Mutating a nanobody against a bacterial pyridoxamine 5'-phosphate oxidase domain protein

The target is a bacterial pyridoxamine 5'-phosphate oxidase N-terminal domain-containing protein.

Target sequence: MKLSESILHVLLSAQAKALATTGPAGLNVVPVSTVRIIEDEVYLVDCFFNKTRQNLQAENEVALTFWSGLIGYQLKAETEYLSFGGAFEKISKWAQQHYPERKVHGVIKLKPVEIFDISVPRL

Starting nanobody, numbered sequentially along the chain: QVQLQESGGGLVQAGGSLRLSCKASGITVSRYTMTWYRQAPGKERELVALITIDGQTYTVDSVKGRFTISRDNVQNTVYLEMNNLKPEDTAVYYCNALDARTGQSYWGQGTQVTVSS

Predicted complex (target, then binder):
Amino acid sequence: MKLSESILHVLLSAQAKALATTGPAGLNVVPVSTVRIIEDEVYLVDCFFNKTRQNLQAENEVALTFWSGLIGYQLKAETEYLSFGGAFEKISKWAQQHYPERKVHGVIKLKPVEIFDISVPRL
Amino acid sequence: QVQLQESGGGLVQAGGSLRLSCKASGITVSRYTMTWYRQAPGKERELVALITIDGQTYTVDSVKGRFTISRDNVQNTVYLEMNNLKPEDTAVYYCNALDARTGQSYWGQGTQVTVSS
Repeated sequence: MKLSESILHVLLSAQAKALATTGPAGLNVVPVSTVRIIEDEVYLVDCFFNKTRQNLQAENEVALTFWSGLIGYQLKAETEYLSFGGAFEKISKWAQQHYPERKVHGVIKLKPVEIFDISVPRL
Repeated sequence: QVQLQESGGGLVQAGGSLRLSCKASGITVSRYTMTWYRQAPGKERELVALITIDGQTYTVDSVKGRFTISRDNVQNTVYLEMNNLKPEDTAVYYCNALDARTGQSYWGQGTQVTVSS
């Protein structure tokens, strides 16, 4: 499925994001910060994952939540973990320029499956 | 007080170009997600392009390859370079600044872009 423009706006701009994974390391949830768009595909960047990396390399189902204030979404997605190829190289080059102290171990291509609006109404 | 002032709109023939500016005061544009929206008569306001705090840009499919968003931190200004304009690009264009931590946003007053055939 394709994410709407309003959902992409929150995804790209929100500071608060958390990624849930399952796999050999068990159920795991970590914060994520970086989202990149390459050729209309959404990628997460693995600089600091540990248990999450183990899970992502073994299982492809994830949930990502992201929010700004009271506006938020939960994205269910299938993933592909990539440590080579065009998207990996582009994101690694970008990361070297902006965060030269970080090492990119891989990038995670997200294929959206289902999206839920988890926003809280303003009073 | 936060203010966003759009400028650079006007009348242009199809195939032509315009550059919109959004000059900010009361905020620093590099600390916000800066977004251009547009609203044509009788239609809902729609996202056109955005630039994130870390400098990533995104443009919607209908203007990809024709419109480019950019940011000048010294002038505290965000630009929308519009090339190969089409009549369907006719709209009021609005600048928006979003504080990603709080969800607070600010809007400009808009600038009219009219593309004649």

All structures and binding effects described here are predicted by computation, and none is measured in the laboratory.

The first design makes the mutations L50N and D54Y in the nanobody's CDR2. The starting sequence, the initial incumbent, has no reliable pose on the target, so neither old residue has known partners. The design comes out behind in the prediction. It too lacks a reliable pose, leaving no contacts to explain the decline.

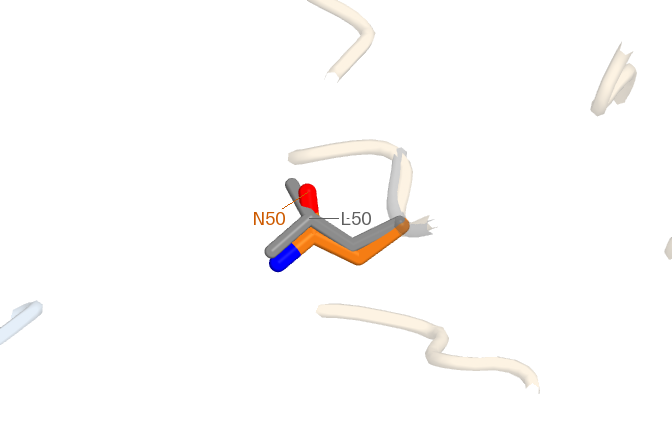
L50N, with the old binder laid onto the new pose, the old side chain gray and the new orange; target residues, blue in close-ups, are too distant to be drawn. Throughout, dashed lines are the polar contacts of just the one model drawn; the text follows the consensus of the predictions, so the two can differ.

T35L in CDR1 and T52M in CDR2 replace small, hydroxyl-bearing threonines, neither with established contacts, with larger nonpolar residues. This design scores below the incumbent. Its placement remains uncertain, and the two effects cannot be separated.

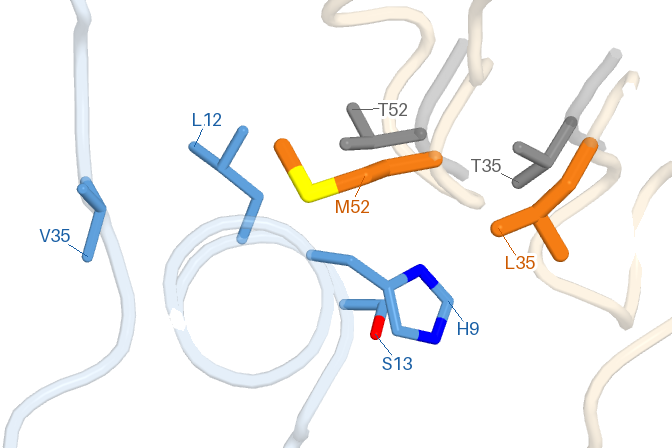
T35L and T52M with target H9, L12, S13 and V35.

L50I changes the branching of a CDR2 side chain whose partners are still unknown. Predicted binding is about the same, and the incumbent stays. The swap preserves size and hydrophobicity, but with no settled pose it says little about the site.

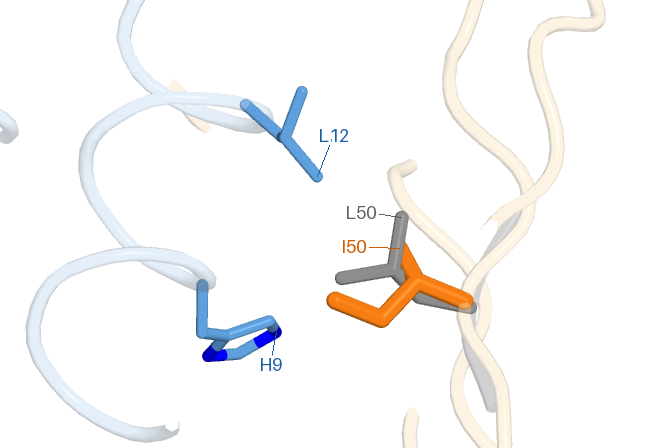
L50I with target H9 and L12.

G103K puts a long, positive side chain on a CDR3 glycine with no assigned contacts. The mutation is predicted to impair binding. No dependable pose emerges, so the cause is unclear.

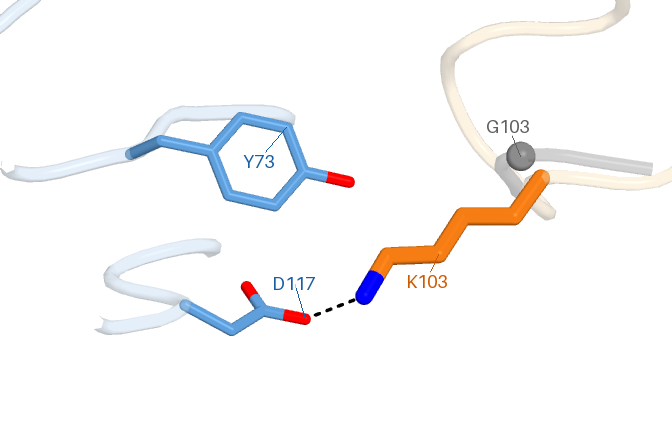
G103K with target Y73 and D117, the old binder laid onto the new pose.

The next design combines G55D and Y58L in CDR2, where neither the glycine nor the tyrosine has a defined partner. It comes out far ahead in the prediction and becomes the incumbent. The nanobody now has a credible pose: D55 lies against target H98 and hydrogen-bonds to it, while L58 rests on target L8 and L12. A carboxylate is a good partner for histidine, and leucine suits a helix face bearing other leucines. Either mutation, or both, may be what settles the pose.

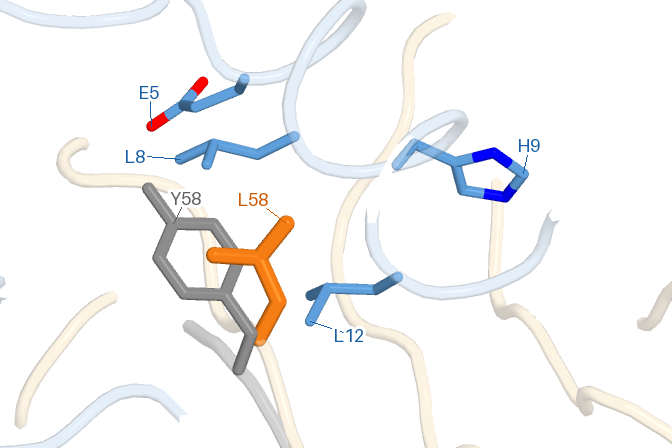
Y58L with target E5, L8, H9 and L12.

On this background come T33H in CDR1 and T59Y in CDR2. T33 lies against target S13, and T59 makes no persistent contact. By the model, the design is far more likely to bind, and both mutations are kept. H33 still meets S13, while Y59 only grazes target E5. Elsewhere, binder L47, L50 and L58 gain packing on target E5, L12 and H9, respectively, and binder R101 leaves target Q15. The gain may reflect better seating along this helix, since the mutated residues themselves add little contact.

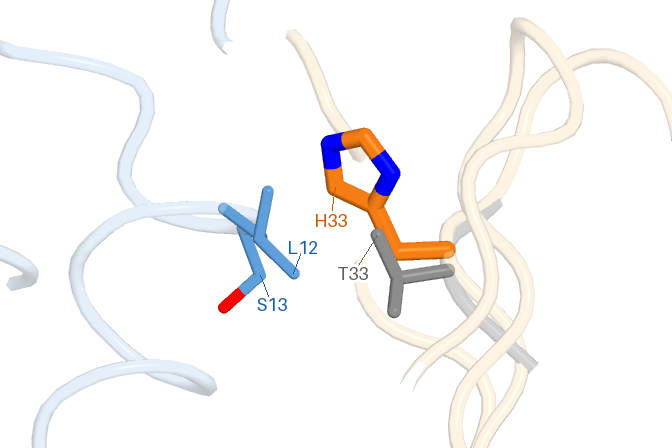
T33H with target L12 and S13.

L98K replaces a CDR3 leucine that rests on target S13. It is predicted to improve binding and joins the incumbent. K98 hydrogen-bonds to target S68, and binder T35 gains packing against target H9. With serines as neighbors, this position probably suits a polar tip better than a purely hydrocarbon one.

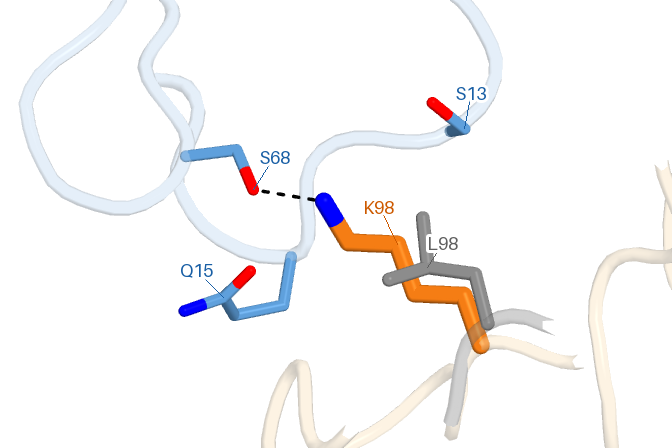
L98K with target S13, Q15 and S68.

L50Y and Q56V both alter CDR2. L50 sits against target H9 and L12. Q56 contacts target L12, R36 and I37, hydrogen-bonding to R36 and to the backbone of I37. The design scores far below the incumbent, and no reliable pose survives. Valine cannot reproduce the glutamine's side-chain hydrogen bonds, and tyrosine may crowd the helix, but the pair does not reveal which matters more.

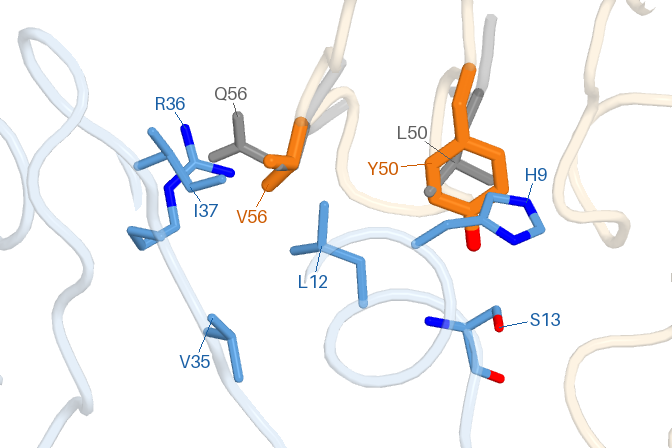
Q56V and L50Y with target H9, L12, S13, V35, R36 and I37.

T52M is now tried alone, changing a CDR2 threonine that touches target L12. The model finds it much less likely to bind, and the pose becomes uncertain. Although methionine is ordinarily a good partner for leucine, it is longer than threonine and lacks the hydroxyl, and either difference could upset a close fit.

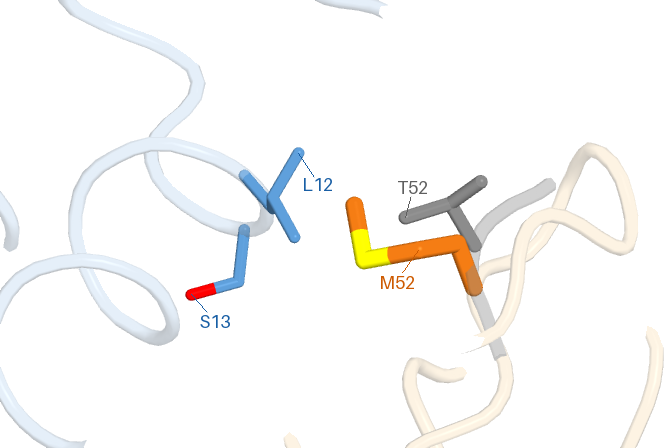
T52M with target L12 and S13.

Another design pairs T52V with R31D in CDR1. T52 leans on target L12, whereas R31 has no lasting contact. The result falls far behind in the prediction. V52 keeps the L12 contact and D31 remains unengaged, but neighboring residues shift. Binder D54 loses its packing on target H98, D55 loses its hydrogen bond to that histidine, and Q56 leaves L12 while gaining a bond to the backbone of target V35. Valine is about threonine's size, so the two substitutions at 52 suggest that the hydroxyl helps organize CDR2, though the charge reversal at 31 may also contribute.

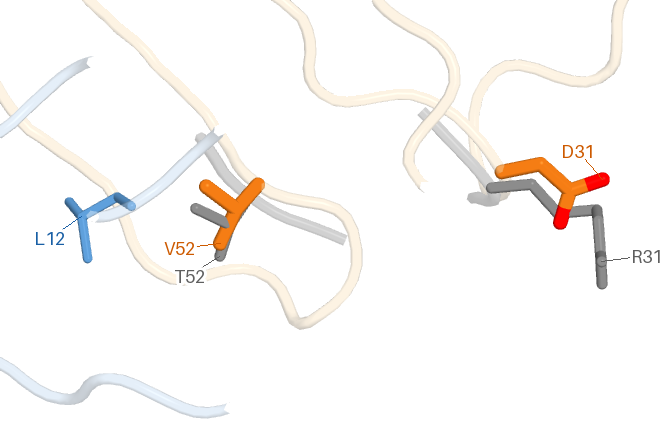
T52V and R31D with target L12.

L58H in CDR2 is combined with G103V in CDR3. L58 spans target E5, L8, H9 and L12, while G103 just brushes target Q15. The pair is predicted to impair binding greatly. H58 retains only L12, and V103 meets target G69. Binder T35, L47 and D54 lose packing on target H9, E5 and H98, respectively, although Q56 gains a bond to the target V35 backbone. A flat, polar imidazole probably fits the leucine patch poorly, but replacing the flexible glycine could carry its own cost.

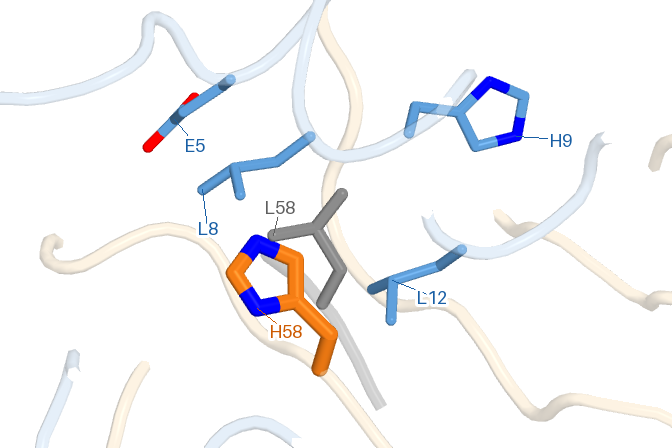
L58H with target E5, L8, H9 and L12.

Y59S in CDR2 and A100D in CDR3 change residues at the margins, where Y59 skims target E5 and A100 skims target Q15. This design scores below the incumbent. S59 remains in slight contact with E5, D100 lightly touches target S13, A14 and Q15, and binder T35 loses its packing on target H9. These small changes do not clearly explain the result.

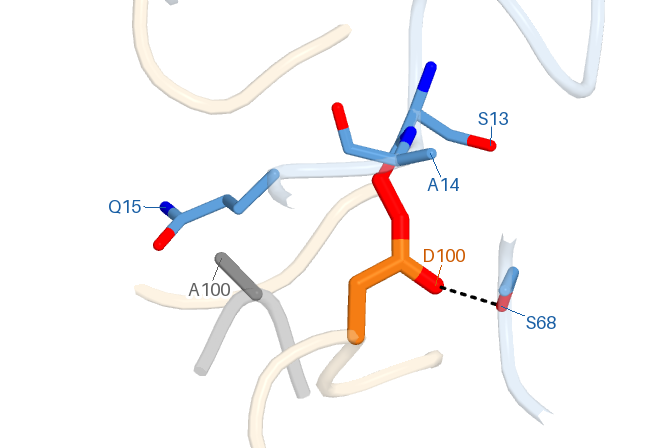
A100D with target S13, A14, Q15 and S68, the old binder laid onto the new pose.

K98Q removes the charge from the CDR3 residue that hydrogen-bonds to target S68. The prediction is essentially level, and the incumbent keeps its lysine. Q98 makes a bond to the same serine, although binder T35 no longer packs against target H9. The advantage over leucine therefore seems to come from a long, hydrogen-bonding side chain, with no need for positive charge.

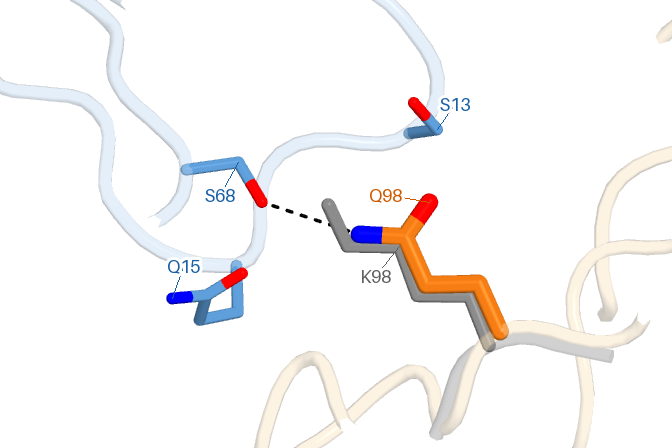
K98Q with target S13, Q15 and S68.

D54F in CDR2 accompanies T102L in CDR3. D54 nestles against target W94, H98 and Y99, with a backbone hydrogen bond to W94 and a further bond to Y99. T102 has only a glancing contact with target Q15. By the model, the design is far less likely to bind, and it cannot be placed reliably. Aromatic neighbors might seem to invite phenylalanine, but its ring is bulky and cannot replace aspartate's polar interactions. That is the likelier cause, although T102L is not tested separately.

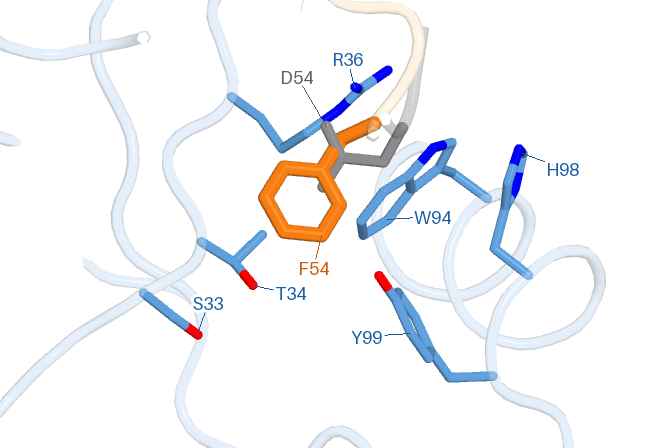
D54F with target S33, T34, R36, W94, H98 and Y99.

T35V swaps a hydroxyl for a methyl group on the CDR1 threonine that lies against target H9 and hydrogen-bonds to it. It comes out far behind in the prediction. The valine scarcely reaches H9, and framework L47 loses its packing on target E5. Because side-chain size hardly changes, the lost hydrogen bond is the probable reason. The earlier T35L also lacks this hydroxyl, although that design has no pose to compare.

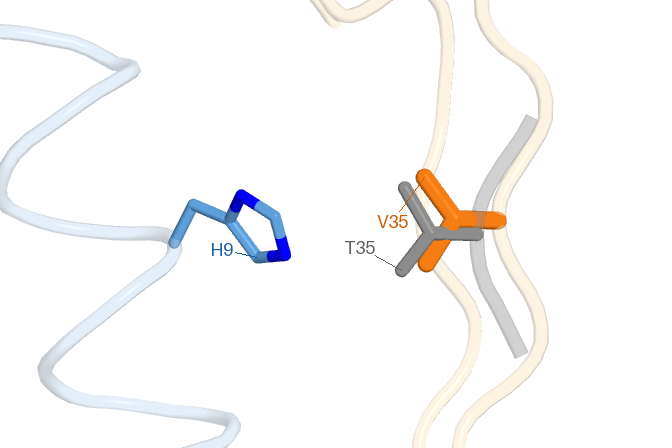
T35V with target H9.

L50A and D55S shorten CDR2 residues that contact different helices. L50 covers target H9 and L12, and D55 hydrogen-bonds to target H98. The design scores far below the incumbent and has no trustworthy pose. Alanine may leave a gap against the helix, while serine has less reach than aspartate and no charge. Either loss could account for the drop.

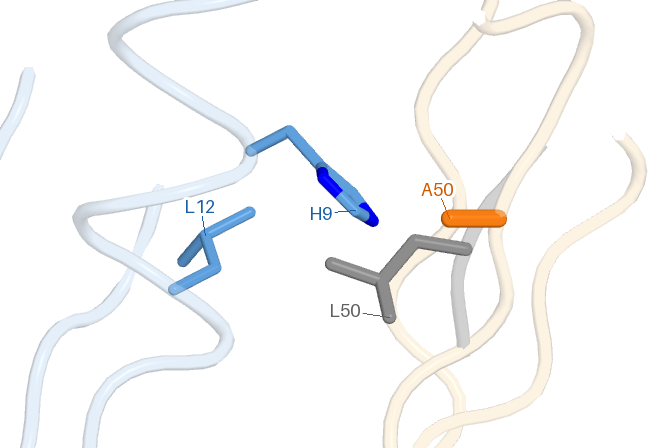
L50A with target H9 and L12.

H33F in CDR1 is paired with A100S in CDR3. H33 rests on target S13, and A100 lightly meets target Q15. The mutations are predicted to impair binding severely. F33 spreads across target H9, L12 and S13, and S100 forms a backbone-to-backbone hydrogen bond with Q15. Binder K98 gains a bond to S13, and R101 packs against Q15. However, binder L47 leaves target E5, and Q56 loses its L12 packing and its bond to target R36, gaining one to the target V35 backbone. The new contacts seem to come at the expense of more useful ones, though neither mutation can be singled out.

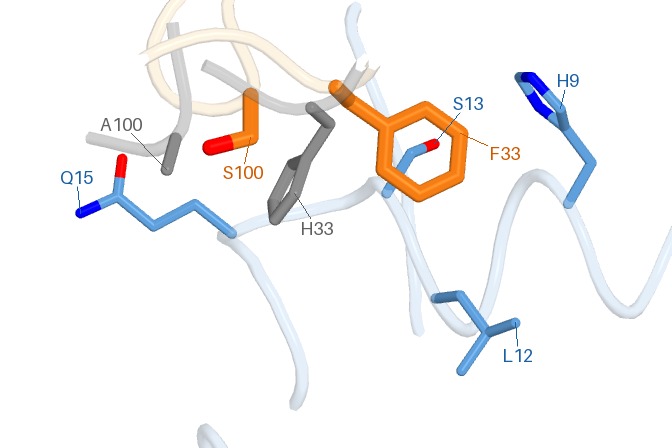
H33F and A100S with target H9, L12, S13 and Q15.

The best design overall carries T33H, G55D, Y58L, T59Y and L98K. It scores far above the starting nanobody, and its predicted interface is confident.

Final sequence: QVQLQESGGGLVQAGGSLRLSCKASGITVSRYHMTWYRQAPGKERELVALITIDDQTLYVDSVKGRFTISRDNVQNTVYLEMNNLKPEDTAVYYCNAKDARTGQSYWGQGTQVTVSS

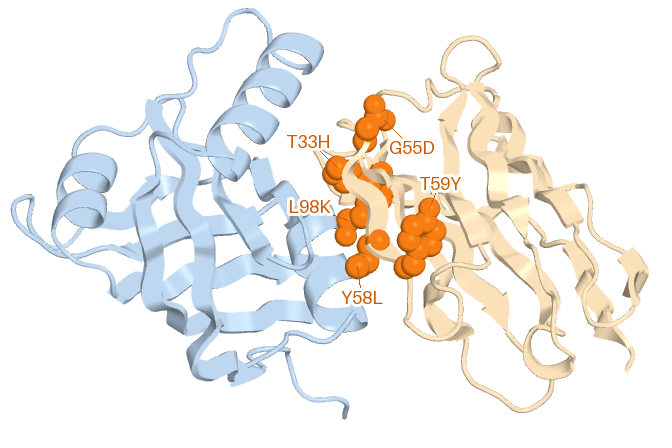
The whole final complex, with the target pale blue, the binder pale orange and side chains that differ from the start as orange spheres.

The predictions favor a binder that covers the target helix from E5 to S13 with moderately sized hydrophobic side chains and precisely placed polar ones. Binder L47, L50 and L58 supply the hydrophobic cover, with T52 beside target L12 and H33 against S13. The clearest single requirements are threonine at 35, whose hydroxyl engages target H9, and a long polar residue at 98, where lysine or glutamine reaches target S68.

CDR2 also ties in the neighboring surfaces, with D54 and D55 at the target's W94, H98 and Y99 cluster and Q56 at R36 and I37. The predictions favor keeping these polar residues, the leucines at 50 and 58, and H33 and Y59, although that evidence comes mostly from paired mutations. In the framework, D61 lies near target E5 and K64 near target K2, like-charge pairings that no design tests. The changes to avoid, by the model, are nonpolar replacements for the threonines at 35 and 52, added aromatic bulk at 33, 50 or 54, and extra CDR3 contacts that come with a loosened hold by CDR2.